Client: My target is a response regulatory domain-containing protein from Minwuia: MSTRDIGGMEDGAATPSVVVIDDDRAGGEIIGRFIAGSGFTVRVESNVFAGLHAVRRAQPTVVLLDIQLPGIDGIEAAAMVHRYAPAAKVILMSGFPEQLSKASRDSLAAFAILEKPLPLPAIVDFVRRAVG

My starting design is a 94-residue minibinder: MSKESKAEKKKRDARHKIFIKNFKKNFEEVLRRIEKQGILTPRMEKYIDRLNALFDRALVGGDLTFAAINKILDAYLNLVSDVDEAERKKRAAQ

How does it sit?

Consultant: The structures and every shift in binding discussed here come from computation, not measurement. The binder engages through helices 1 and 3. Its Phe19, Asn22, Phe23, Asn26, Leu73 and Tyr76 gather around target Phe49, while its Arg15 and Ile18 meet the loop around target Gly71. Along helix 3, Leu77 lies against target Leu52, His53, Arg56 and Tyr84, and binder Asp74 and Asp84 pair with target Arg83 and Arg57. Each variant is compared with the template, the best design so far.

Client: Binder Arg15 touches target Gly71 and Ile72, while Asn26 and Tyr76 touch target Phe49. Would you expect R15E+N26Y+Y76R to help engagement?

Consultant: No, it should hinder engagement greatly. No reliable pose emerges. Reversing one charge and placing another beside a hydrophobic ring could both hurt, but the edits cannot be separated.

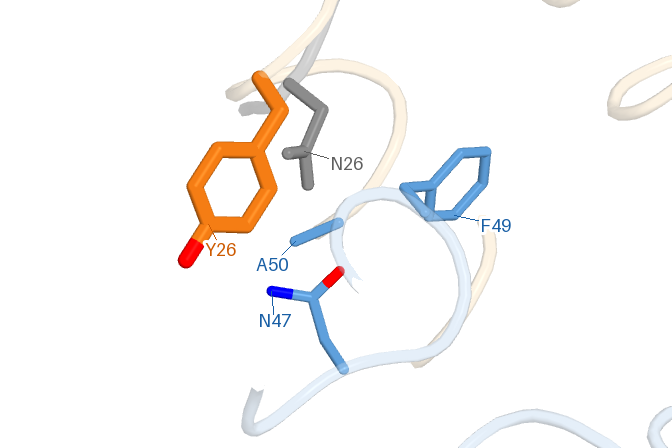
N26Y laid onto the template's pose near target Asn47 and Phe49, with the old side chain gray, the new one orange and target residues blue. Throughout, dashed lines are the polar contacts of just the one model drawn; the description keeps to bonds found in a majority of the models.

Client: Binder Phe19 rests on target Phe49 and Gly71. Should I expect F19R to boost binding?

Consultant: No, expect a steep decline. The binder has no dependable placement, probably because a charged side chain is costly to bury where the aromatic ring fits.

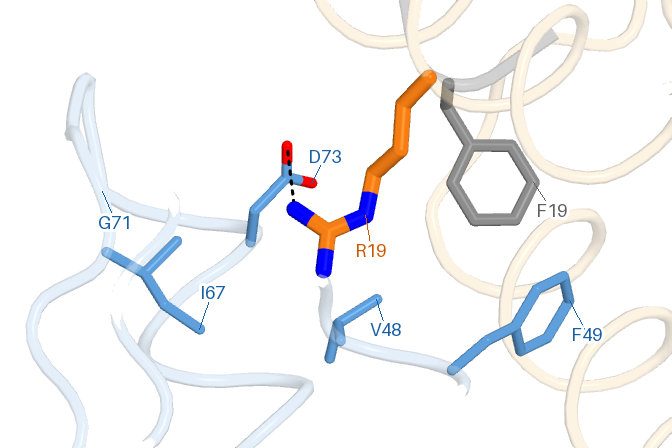
F19R near target Phe49, Gly71 and Asp73.

Client: Binder Phe19, Asn22 and Phe23 all touch target Phe49. Is binding worse or better with F19H+N22D+F23W?

Consultant: Far worse, by prediction, with no convincing pose. Added polarity and bulk may spoil the fit around that ring, though no single edit can be blamed.

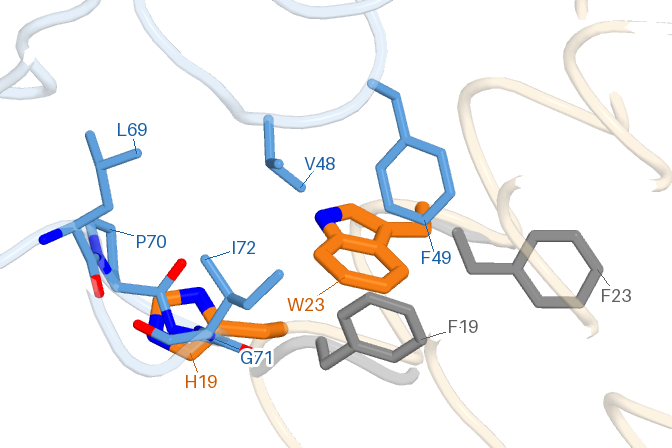
F19H and F23W laid onto the template's pose near target Phe49 and Gly71.

Client: Binder Arg15 meets the target's Gly71 loop, Asp74 bonds with target Arg83 and Tyr84, and Tyr76 touches target Phe49. Is R15F+D74I+Y76F worth synthesizing for tighter binding?

Consultant: No, it is predicted to bind far worse. Its placement is uncertain. Isoleucine cannot supply the aspartate's salt bridge or side-chain hydrogen bond, which is one possible cause.

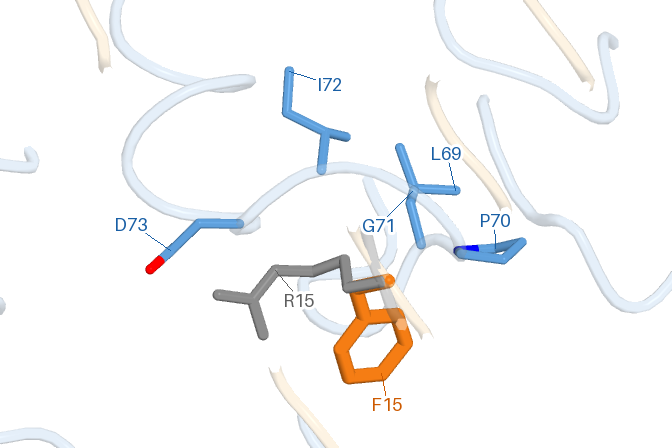
R15F laid onto the template's pose near target Gly71, Ile72 and Asp73.

Client: Binder Asn78 hydrogen-bonds to target Arg56, while binder Phe27 and Gln37 make no lasting target contact. Would you expect F27Y+Q37V+N78D to help?

Consultant: Yes, it should help greatly, and it becomes the template. Binder Asp78 forms a salt bridge with target Arg56, which also gains a hydrogen bond from binder Ser81. Binder Arg15 reaches target Asp73, and Asn22 leaves target Phe49. Charge pairing is a plausible reason, although the other two edits could contribute from outside the interface.

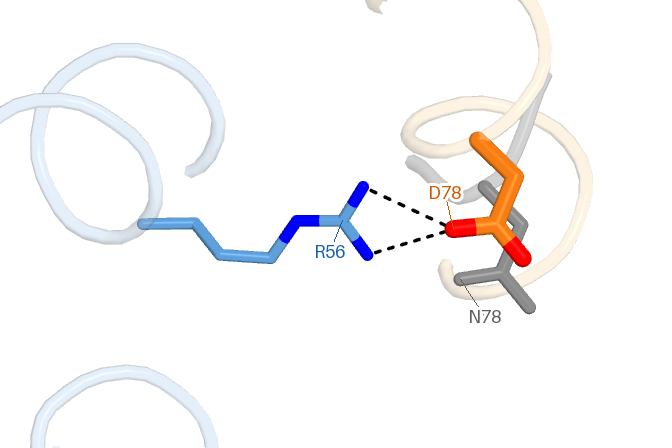
N78D beside target Arg56.

Client: In this template, Asn70 hydrogen-bonds to target Arg83. Should I expect N70L to boost binding?

Consultant: Yes, a boost is predicted, so the edit joins the template. Leu70 lies against target Arg83, whose long hydrocarbon stem probably suits a nonpolar neighbor. Binder Phe19 adds contact with target Ile72 and Asn26 bonds to target Asn47, though target Arg56 loses its hydrogen bonds with binder Leu77 and Ser81.

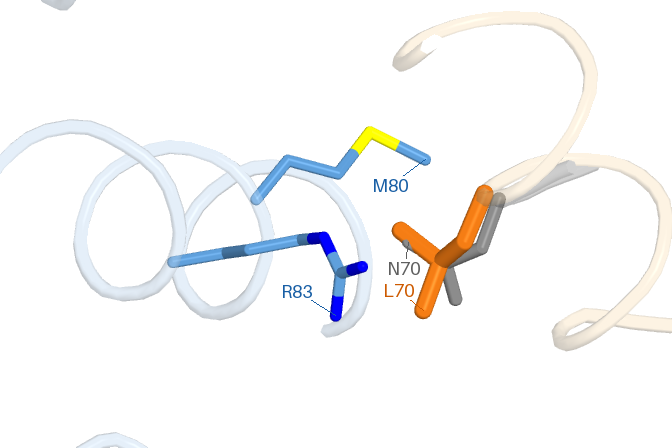
N70L near target Met80 and Arg83.

Client: Binder Leu77 nestles among target Leu52, His53, Arg56 and Tyr84. Is binding worse or better with L77W?

Consultant: Far worse, as modelled. No trustworthy complex results, suggesting that tryptophan is too large for this hollow.

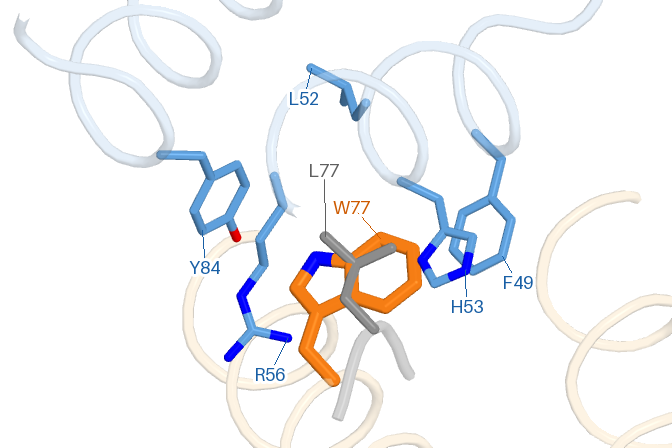
L77W among target Leu52, His53, Arg56 and Tyr84.

Client: Binder Leu70 leans on target Arg83. Is L70F worth synthesizing?

Consultant: No, it is expected to bind worse. Phe70 touches target Ala79, Met80 and Arg83, but binder Leu73 loses target Leu52. The larger ring may gain its contacts at the expense of neighboring packing.

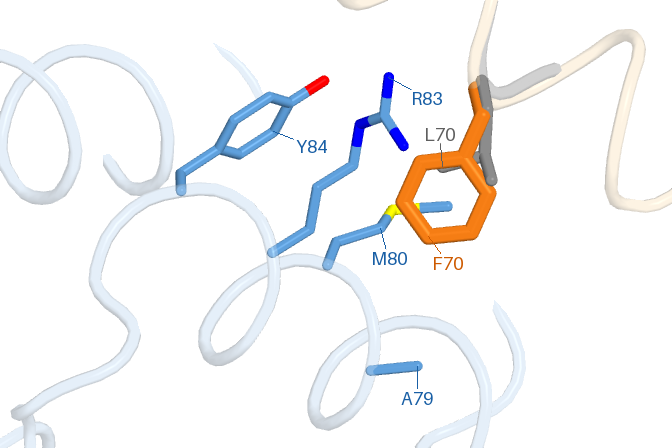
L70F near target Ala79, Met80 and Arg83.

Client: Binder Phe23 touches target Phe49, Leu77 fills that hollow, and Ser81 grazes target His53. Would you expect F23V+L77Q+S81E to help engagement?

Consultant: No, it should hinder engagement. Val23 still touches target Phe49, Gln77 hydrogen-bonds to target His53 and the Phe49 backbone, and Glu81 pairs with target Arg56. However, binder position 77 loses target Leu52, and helix 1 contacts shift toward target Glu76. The new polar bonds may not repay the lost hydrophobic packing.

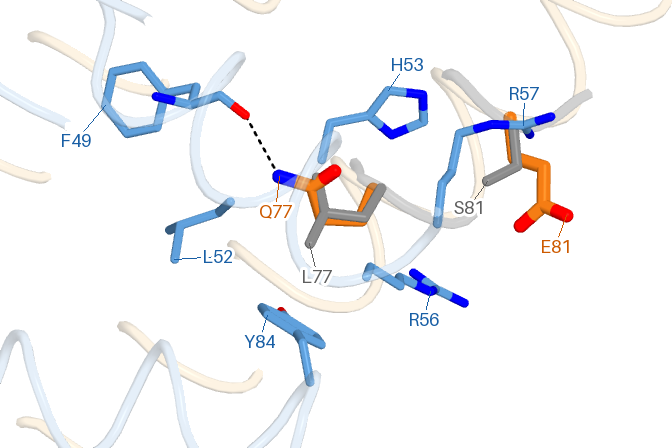
L77Q and S81E near target Phe49, His53 and Arg56.

Client: Binder Glu45 and Ala68 have no stable target partner, whereas Phe23 has target Phe49. Should I expect F23L+E45I+A68I to boost binding?

Consultant: No, expect little change, so the template stays. Leucine keeps the contact with target Phe49, apparently well enough, and neither isoleucine joins the interface.

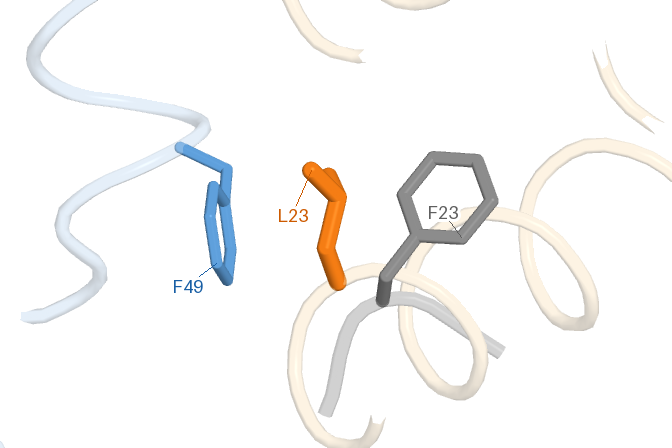
F23L beside target Phe49.

Client: Binder Phe19 and Phe23 flank target Phe49, and Leu77 occupies the hollow by target Leu52. Is binding worse or better with F19T+F23E+L77N?

Consultant: Far worse, the prediction says, and no clear pose remains. Making three hydrophobic residues polar or charged probably strips away much of the surface that holds the partners together.

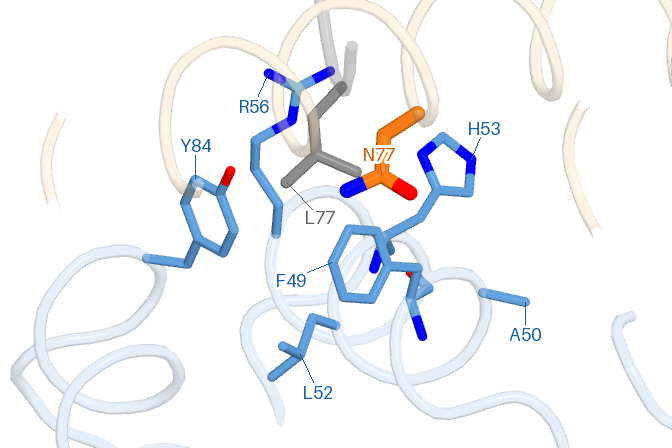
L77N near target Leu52, His53 and Tyr84.

Client: Binder Phe19 touches target Phe49, Gly71 and Ile72, Asn26 meets target Asn47 and Phe49, and Phe66 covers target Glu76 and Met80. Is F19I+N26L+F66N worth making?

Consultant: No, predicted binding is far worse. The pose is too uncertain to read contacts from. Losing two aromatic rings is a plausible cause, but each edit's share is unknown.

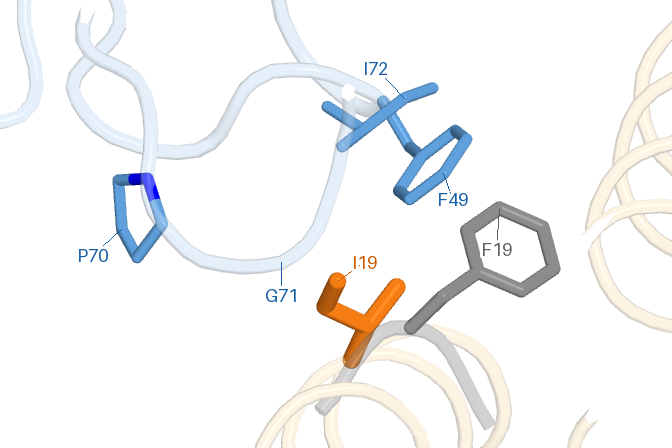
F19I near target Phe49, Gly71 and Ile72.

Client: Binder Asp84 hydrogen-bonds to target His53 and pairs with target Arg57. Would you expect D84L to help?

Consultant: No, modelled engagement seems unaffected. Leu84 instead touches Ile6 and Gly8 near the target's N-terminus, while binder Arg15 and His16 bond with target Glu76. These gains may offset the lost bonds. The template keeps Asp84.

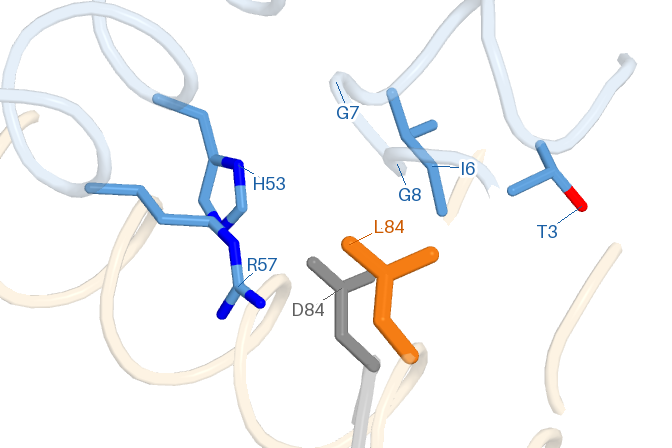
D84L with target Ile6, Gly8, His53 and Arg57.

Client: Binder Leu40 sits in a loop without steady target contact, Phe66 covers target Glu76 and Met80, and Ser81 just brushes target His53. Should I expect a boost from L40I+F66L+S81D?

Consultant: No, expect essentially no change. Asp81 bonds to target His53 and forms salt bridges with target Arg56 and Arg57, but Leu66 loses target Met80, and binder Ile40 remains uninvolved. The effects may cancel, or exposed salt bridges may add little. None of these edits is kept.

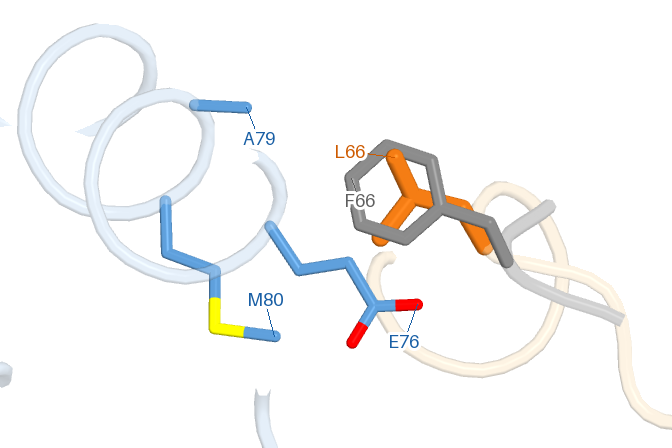
F66L near target Glu76, Ala79 and Met80.

Client: Binder Asn26 hydrogen-bonds to target Asn47 and touches target Phe49. Is binding worse or better with N26A?

Consultant: Neither; it is predicted to stay about the same, and the template stands. Alanine retains the contact with target Phe49, so the hydrogen bond appears dispensable, perhaps because water serves equally well.

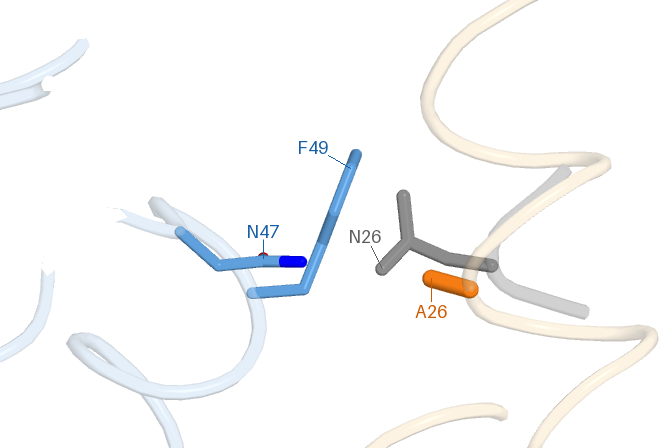
N26A near target Asn47 and Phe49.

Client: Binder Phe23 lies against target Phe49. Is F23M worth synthesizing for tighter binding?

Consultant: Probably not; computed binding looks unchanged, so Phe23 stays. Methionine reaches the same target ring, suggesting that a nonpolar side chain here need not be aromatic.

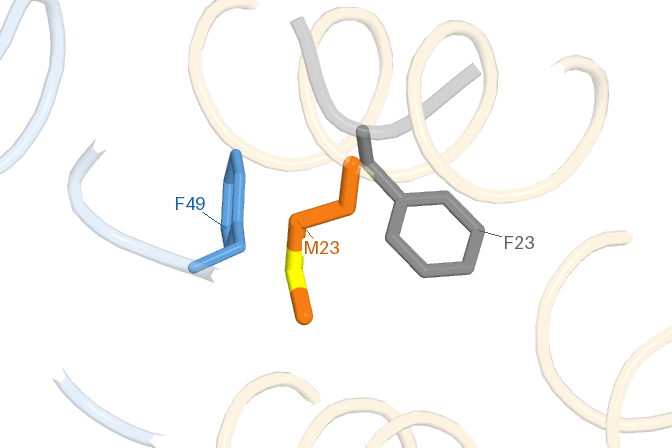
F23M beside target Phe49.

Client: Binder Arg15 runs along target Gly71, Ile72 and Asp73, Val60 has no regular target contact, and Phe66 covers target Glu76 and Met80. Would you expect R15K+V60G+F66L to help?

Consultant: No, predicted engagement is about the same. Lys15 keeps target Gly71 and forms salt bridges with target Asp73 and Glu76, Leu66 gives up target Met80, and binder Gly60 stays off the interface. Preserving the positive charge probably suits this acidic patch. The template is unchanged.

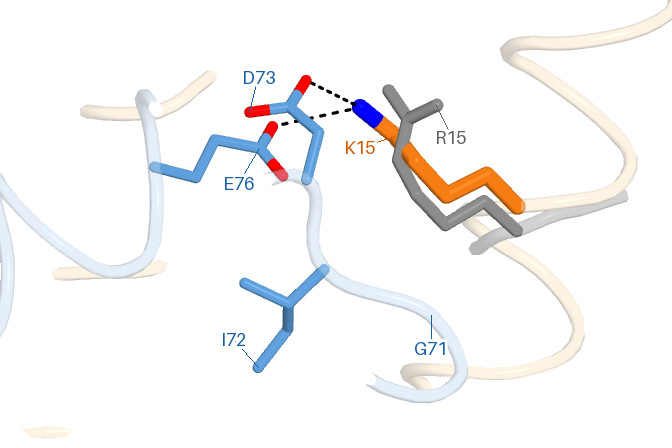
R15K near target Gly71, Asp73 and Glu76.

Client: Which design comes out best overall?

Consultant: The one carrying F27Y+Q37V+N70L+N78D, predicted to bind far better than the start: MSKESKAEKKKRDARHKIFIKNFKKNYEEVLRRIEKVGILTPRMEKYIDRLNALFDRALVGGDLTFAAILKILDAYLDLVSDVDEAERKKRAAQ

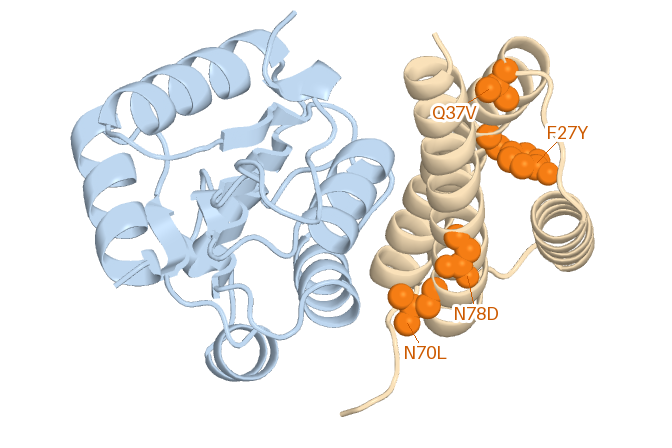
The final complex, with the target pale blue, the binder pale orange and side chains that differ from the start as orange spheres.

Client: So what does this target want from a binder?

Consultant: The predictions favor a snug hydrophobic center with complementary charges around it. Binder Phe19, Phe23, Leu73 and Tyr76 surround target Phe49, and Leu77 fills the hollow beside target Leu52. Keep binder Phe19 and Leu77: every variant replacing either fares worse, although only F19R and L77W isolate those positions. Binder position 23 accepts methionine and apparently leucine, while position 70 prefers leucine to asparagine or phenylalanine.

At the rim, the favored design sets Asp74 and Asp78 against target Arg83 and Arg56, and a positive residue at position 15 near target Asp73, though none of these is varied alone. The side-chain bonds of binder Asn26 and Asp84 look replaceable. The predictions argue against charge at binder position 19, bulky rings at 70 or 77, and trading central hydrophobic packing for extra polar bonds.